Mutational analysis of a nanobody designed against a RusA-like endonuclease

The surface covered by the nanobody lay across helices and adjoining loops of the Holliday junction resolvase RusA-like endonuclease from Desulfovibrionaceae. It combined nonpolar patches with charged side chains and exposed backbone.

Target sequence: MKLVVKIVPKAQMRARHGVVNGFSRTYKDKRQAAEEEALMTLLGPYQPTQPFQGQLLLGVKAFLPIPSSKTKTFKNLARKGVVRPTTKPDLDNLLKHVKDCLSKLRFWEDDKLVVGYLPHTGKYYSDEPRWEIEILECPHV

Starting nanobody: QVQLQESGGGLVQPGGSLRLSCAASGTILSDSFTGWYRQAPGKERELVASISSSGIIKYAESVEGRFTISRDNVKNTLYLQMNSLKPEDTAMYYCRDFLSYSWGQGTQVTVSS

Here is the predicted structure of the unmutated complex.
């Protein structure tokens, strides 16, 4: 399955800690909750007819906006994929965000079924910020 | 057991309006992702509209501006208001709960000139 999600890629934020009703609690930032819901809303229409149950390969391209402050040369190289993002958000946190949203929508029975990543999984620049996600069923031999 | 029951389908002329309802049991719609799909004869089911637990709404391009999804949390009921209906909107319409993978049995909408 291949899908394109036209939203600026965001990384999973760290859980916040505080005191609620006299107890120490770990809780999610309201902004992260809203971003998860936005991504989940766009992912929902791509649900398979049932959750994937076998071993999977996952491909994720996070296309981040090209910074407007960069030189014309940088921007041209970014569009060609020659220069890629080396700043936040971190790739691991981007992947965690996508996998968490796919798990909450039950695209798979469990995210442990993801046994590897497809080639070109990573961070990229684009004039059209988006996610490109691929889920490949990989039956054993 | 999640159960979804659609109603409000029927025969209507082009330019007409219908309101579909989906009564839910065994799930709380305000805690779930839900939506409407449709299936025309010889075609696959396609998403028409969805609404998240927090109220984030998505429409298919073909229905945006004409259809409105809404939810009554007290009645635990999902709605689809369909205005300016076209012959290409003719289909069986299904209620979907994304989190339980549940479907209703469908309600037929027929738009005929």
């Amino acid at each position: 399955m291949k899908l394109v999600v036209k939203i600026v890629p965001k990384a999973q934020m760290r859980a916040r800690h505080g005191v609620v009703n006299g107890f120490s609690r770990t809780y999610k930032d309201k902004r992260q909750a809203a971003e998860e819901e936005a991504l989940m809303t766009l992912l929902g229409p791509y649900q398979p007819t049932q959750p994937f149950q076998g071993q999977l390969l996952l491909g994720v391209k996070a296309f981040l906006p090209i910074p407007s402050s960069k030189t014309k040369t940088f921007k041209n190289l970014a569009r060609k994929g020659v220069v890629r993002p080396t700043t936040k958000p971190d790739l691991d946190n981007l992947l965690k965000h996508v996998k968490d949203c796919l798990s909450k929508l039950r695209f798979w029975e469990d995210d442990k079924l993801v046994v590897g990543y497809l080639p070109h999984t990573g961070k990229y620049y684009s004039d059209e910020p988006r996610w490109e996600i691929e889920i490949l069923e990989c039956p054993h031999v | 057991q999640v159960q979804l029951q659609e109603s409000g389908g029927g025969l209507v002329q082009p330019g007409g309006s219908l309101r579909l309802s989906c009564a839910a049991s065994g799930t709380i719609l305000s805690d779930s992702f839900t939506g409407w799909y449709r299936q025309a004869p010889g075609k696959e089911r396609e998403l028409v509209a969805s609404i998240s637990s927090s109220g984030i709404i998505k429409y298919a391009e073909s229905v945006e501006g004409r259809f409105t999804i809404s939810r009554d949390n007290v009645k635990n009921t999902l709605y689809l208001q369909m205005n300016s209906l076209k012959p290409e909107d003719t289909a069986m319409y299904y209620c979907r709960d994304f989190l339980s993978y549940s479907w209703g049995q469908g309600t037929q909408v027929t738009v005929s000139s």

Residues were numbered sequentially along each chain, without an antibody scheme. The binder's CDR1 and CDR2 loops met the target helix around E37 and T41, while CDR3 reached the loops around Q47 and R106. All structures and shifts in binding came from computation, and none from experiment. Each candidate was made from, and compared with, the best design so far, termed the parent. Mutated residues belonged to the binder and their contact partners to the target.

(1) The first candidate, R96->K/L99->V, altered CDR3, where R96 hydrogen-bonded to Q47 and the L99 backbone to R106. The pair was predicted to be neutral, and the parent was kept. K96 and V99 preserved those bonds, plausibly because lysine is also a donor and a backbone bond needs no particular side chain.

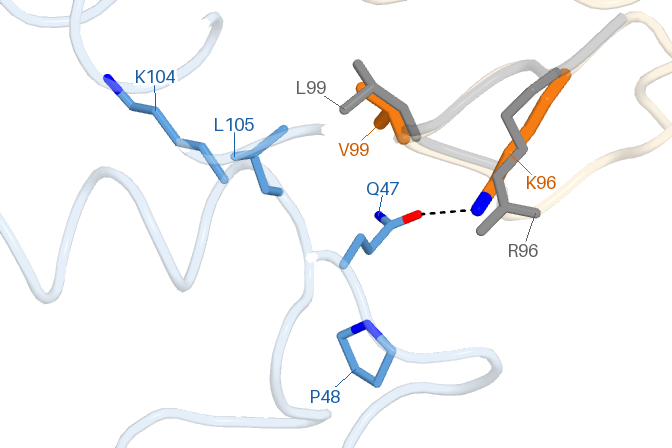
R96->K/L99->V near target Q47, K104 and L105, with old side chains gray, new ones orange and target residues blue. Here and below, any dashes link polar atoms that lie close in one sampled model; the text follows the consensus of the predictions, so the two can differ.

(2) F33->P/S100->T replaced a CDR1 ring lying against M40, T41 and L105, and a CDR3 serine that grazed R106. Computed binding went down, and no reliable complex emerged. Proline probably could not cover this largely nonpolar patch, although its effect was not isolated.

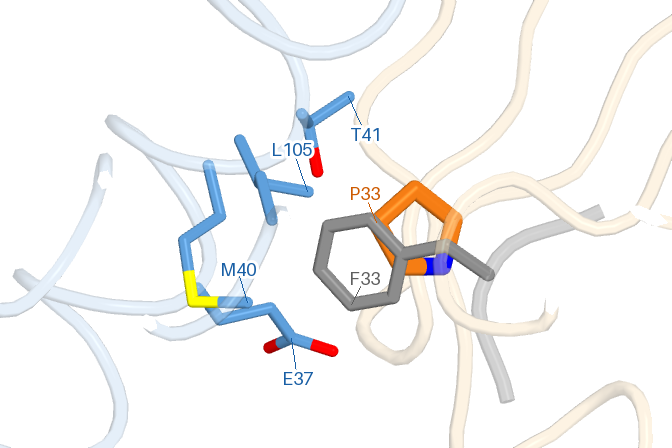
F33->P beside target M40, T41 and L105.

(3) In I56->S/Y101->L, the original CDR2 isoleucine contacted E37 and A38. The CDR3 tyrosine lay along Q47, T49, Q50, P51 and R106 and hydrogen-bonded to the R106 backbone. The combination was predicted to be deleterious. The binder's position was uncertain, but both smaller side chains may have buried less surface.

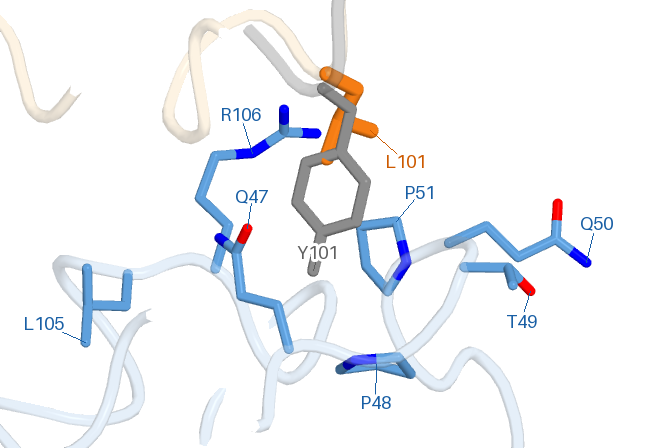
Y101->L, laid onto the parent's pose, near target Q47, P51 and R106.

(4) K58->Y/L99->F exchanged a CDR2 lysine resting on T41 and L42, and the leucine whose backbone bonded to R106. Computed binding rose sharply, and this candidate became the parent. Y58 now packed against P45 and F99 against K104, while binder Y101 gained a hydrogen bond to the P48 backbone. Aromatic rings suit both proline and the hydrocarbon stem of lysine, so either mutation could have contributed.

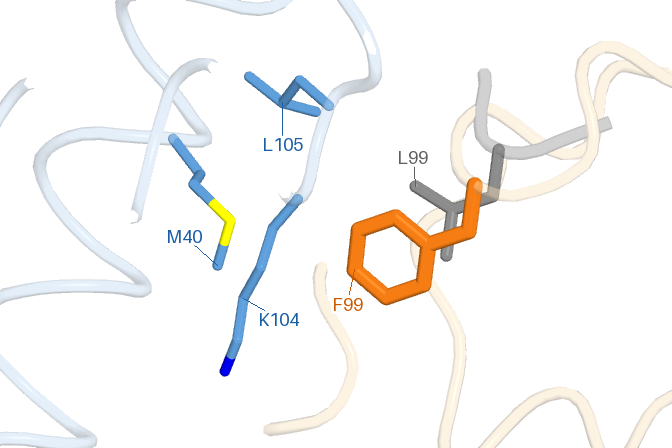
L99->F beside target M40, K104 and L105.

(5) F33->D/S53->G changed the ring over M40, T41 and L105, along with a CDR2 serine whose backbone bonded to E37. Computed binding fell steeply, with no dependable pose. Burying a carboxylate against methionine and leucine was a likely cost, and glycine may also have loosened the loop.

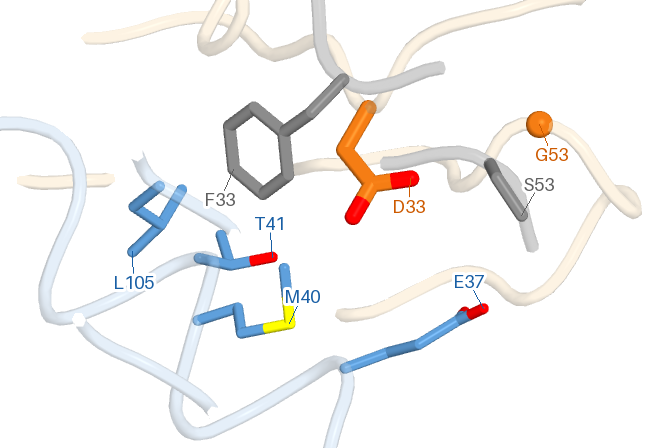
F33->D/S53->G near target E37, M40, T41 and L105.

(6) I57->N/Y101->F altered a CDR2 residue in marginal contact with T41 and removed the hydroxyl from the tyrosine bonded to the P48 and R106 backbone. The pair lowered computed binding. N57 remained peripheral, whereas F101 kept the ring's packing but lost its hydrogen bonds, suggesting that the hydroxyl mattered.

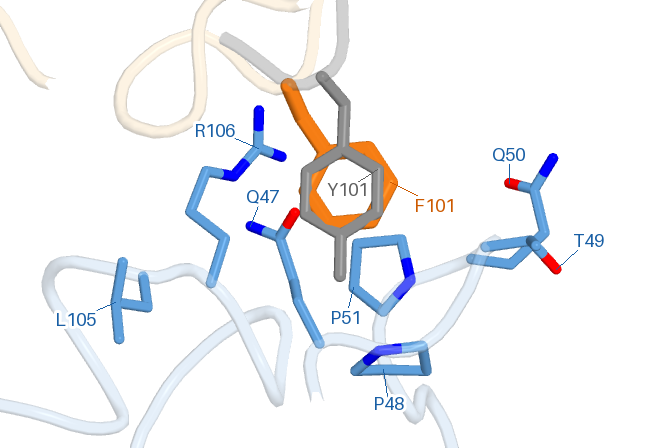
Y101->F among target Q47, P48, P51 and R106.

(7) Y58->L/Y101->S replaced the tyrosine on P45 and the one spanning Q47 to P51 and R106. These mutations were predicted to be deleterious. L58 touched T41 and P45, but S101 reached only R106. Binder R96 gained packing against Q47 and bonds to the P48 and T49 backbone, apparently without making up for the missing rings.

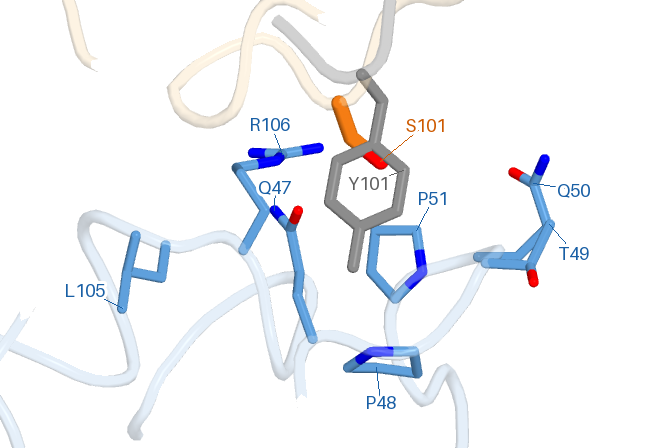
Y101->S beside target Q47 to P51 and R106.

(8) S53->L/F98->T changed the serine bonded through its backbone to E37 and a CDR3 phenylalanine that contacted G44, Q47 and L105, with a backbone bond to Q47. A large drop in computed binding followed, and the binder could not be placed reliably. Threonine, short, polar and branched at its beta carbon, may have fitted poorly against the helix at G44.

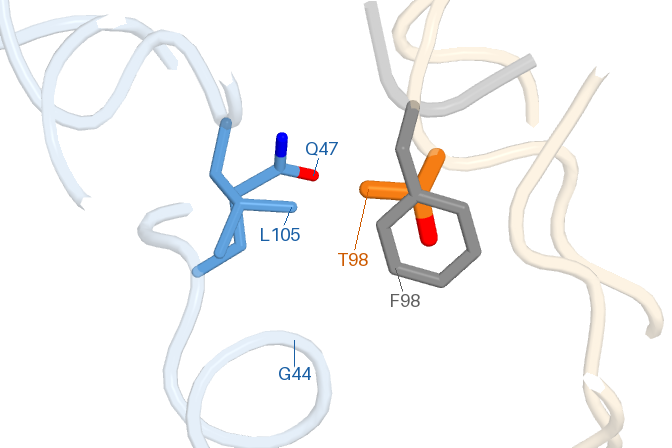
F98->T near target G44, Q47 and L105.

(9) Y58->F/Y101->W substituted other aromatics for the tyrosine on P45 and the tyrosine bonded to P48 and R106. Computed binding declined. F58 still met P45, and W101 lay along P48 to P51 and R106 but made no hydrogen bonds to their backbone. Aromatic bulk alone thus seemed insufficient at position 101.

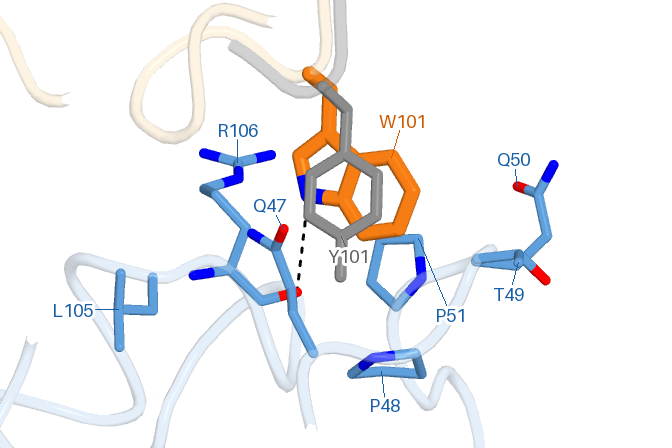
Y101->W among target P48, T49, Q50, P51 and R106.

(10) I56->Y/R96->S enlarged a residue then lying against E37 and T41 and shortened the arginine bonded to Q47. The candidate was predicted to be strongly deleterious and gave no trustworthy structure. Crowding at the helix and loss of reach to Q47 were both possible causes.

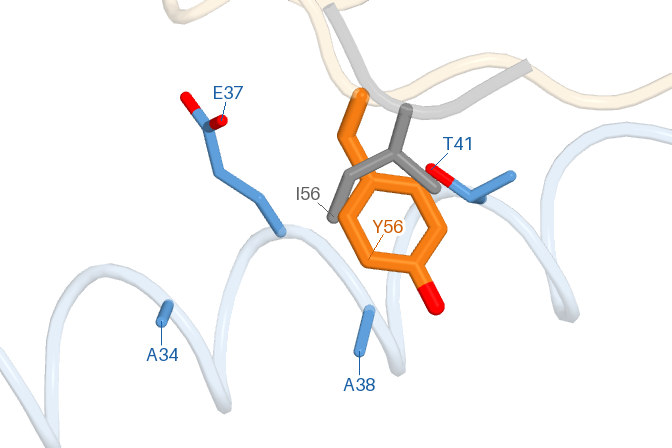
I56->Y beside target A34, E37, A38 and T41.

(11) I56->V/F98->V trimmed the isoleucine on E37 and T41 and the ring on G44, Q47 and L105. Computed binding went down markedly, leaving the pose unresolved. Valine resembles threonine in shape but is nonpolar, which hinted that hydrophobicity was not enough at position 98, though the change at 56 may have shared the cost.

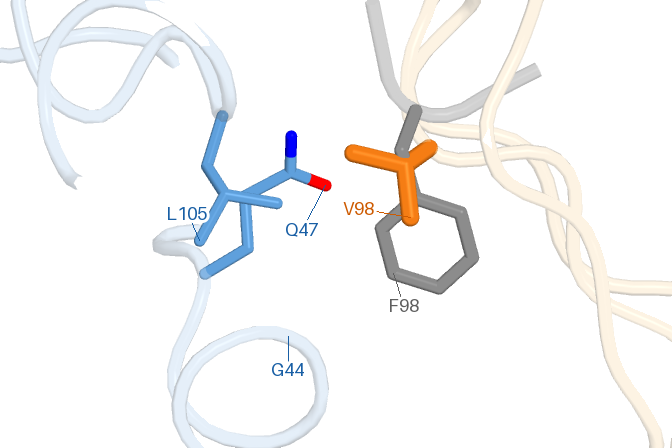
F98->V near target G44, Q47 and L105.

(12) Y58->S/S100->Y removed the ring on P45 and introduced one where serine only brushed R106. The predicted effect was severely deleterious. Without a credible complex, lost packing at P45 could not be distinguished from a poor fit of the added tyrosine.

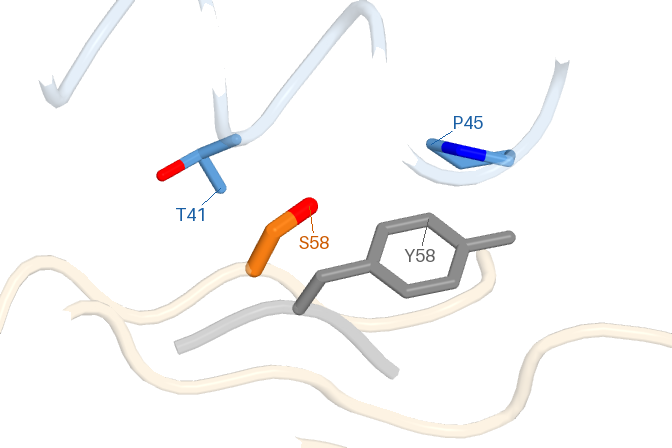
Y58->S beside target T41 and P45.

(13) S53->D/Y101->K placed charges at the serine bonded to E37 and the tyrosine bonded to P48 and R106. Computed binding dropped far below the parent's, and no pose was well supported. Repulsion was plausible at both sites, with aspartate near E37 and lysine near R106, in addition to the loss of the tyrosine's contacts.

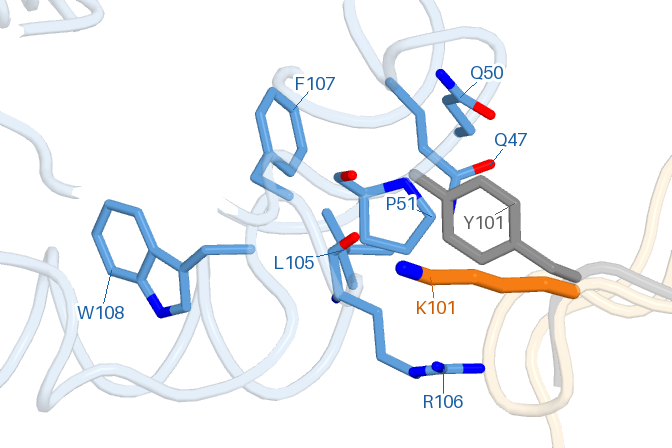
Y101->K, laid onto the parent's pose, near target Q47, P51 and R106.

(14) F99->V/S100->Q replaced the ring against K104 and its neighbour at the fringe of R106. Computed binding decreased. V99 formed a backbone bond to R106 but gave up the K104 packing, while Q100 stayed marginal. Since valine had appeared comparable to leucine in the first candidate, the result suggested an advantage for a ring at position 99.

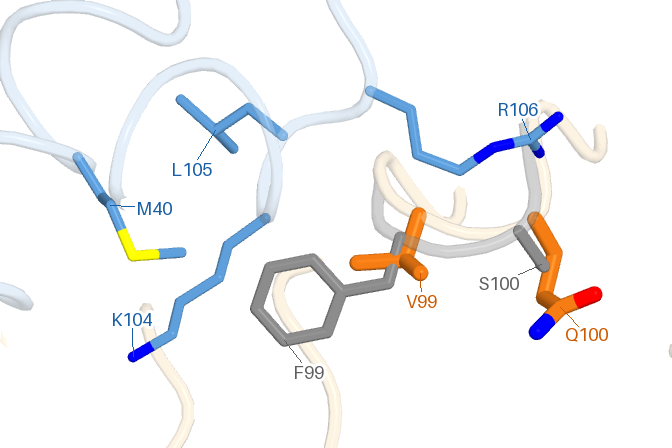
F99->V/S100->Q near target K104, L105 and R106.

(15) S52->I/F98->L exchanged a CDR2 serine hydrogen-bonded to E37 and the phenylalanine on G44, Q47 and L105. The pair was predicted to be highly beneficial and was carried forward as the parent. I52 packed against E37 and M40, and L98 kept the G44 and Q47 contacts while releasing L105. Binder F33 and framework L47 now reached target G44, and binder F99 reached L105. Isoleucine may have extended the nonpolar interface while leucine let its neighbours settle closer, but neither was tested alone.

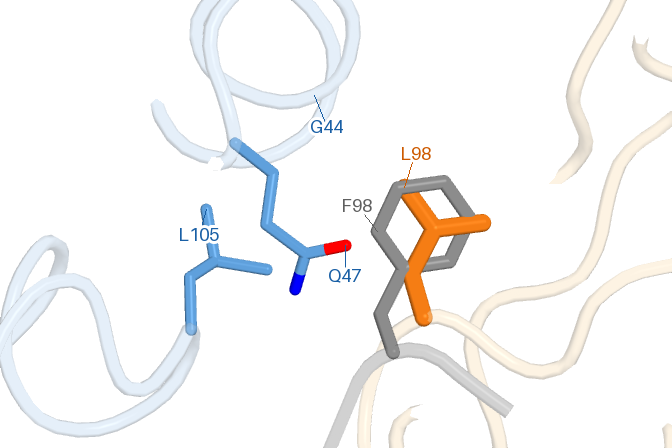
F98->L near target G44, Q47 and L105.

(16) F33->R/L98->R replaced the ring covering M40, T41, G44 and L105 and the leucine on G44 and Q47. Computed binding fell greatly, and the arrangement of the complex became uncertain. This mostly uncharged patch probably offered little compensation for burying positive charges.

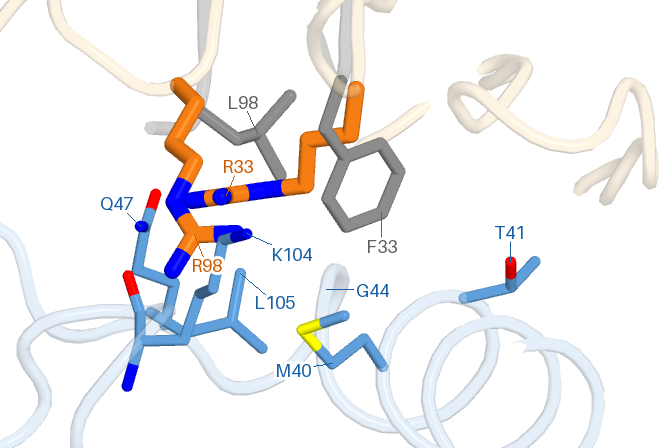
F33->R/L98->R, laid onto the parent's pose, near target M40, G44, Q47 and L105.

(17) S54->Y/L98->I changed a CDR2 serine bonded to E37 through side chain and backbone, and the leucine against G44 and Q47. The mutations were predicted to be deleterious. Y54 contacted target A33 and E37 and kept the backbone bond but lost the side-chain bond. I98 retained only its backbone bond to Q47, consistent with beta branching fitting poorly here, although either loss could have been responsible.

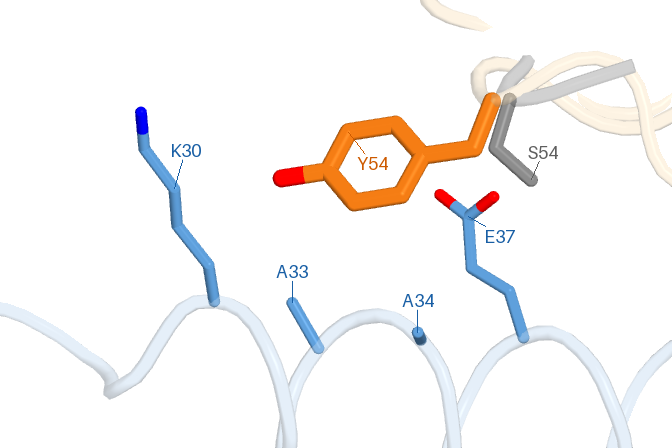
S54->Y beside target K30, A33, A34 and E37.

The best design overall was candidate 15, which carried S52->I/K58->Y/F98->L/L99->F and was predicted to bind far better than the starting nanobody.

Final sequence: QVQLQESGGGLVQPGGSLRLSCAASGTILSDSFTGWYRQAPGKERELVASIISSGIIYYAESVEGRFTISRDNVKNTLYLQMNSLKPEDTAMYYCRDLFSYSWGQGTQVTVSS

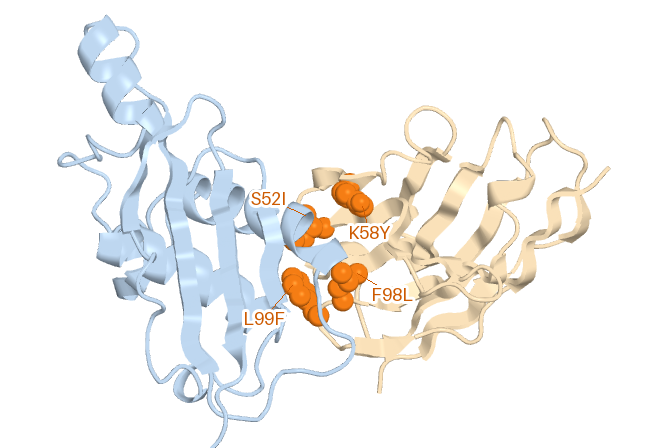
The final complex, with the target pale blue, the binder pale orange and side chains differing from the start as orange spheres.

Taken together, the predictions favored a nonpolar centre over target M40, T41, G44 and L105, bordered by hydrogen bonds, though the pairing of mutations left each positional preference an inference. On the binder, that centre comprised phenylalanines at 33 and 99, isoleucines at 52 and 56, and leucine at 98, with L47 and an aromatic residue at 58 covering target P45. At the border, the favored design kept S54 bonded to target E37, R96 to Q47, and a tyrosine at 101 that both packed along the loops and bonded to their backbone. The predictions disfavored candidates with proline or charge at 33, beta branching or arginine at 98, a non-aromatic replacement at 58 or 99, or any tested substitute for Y101.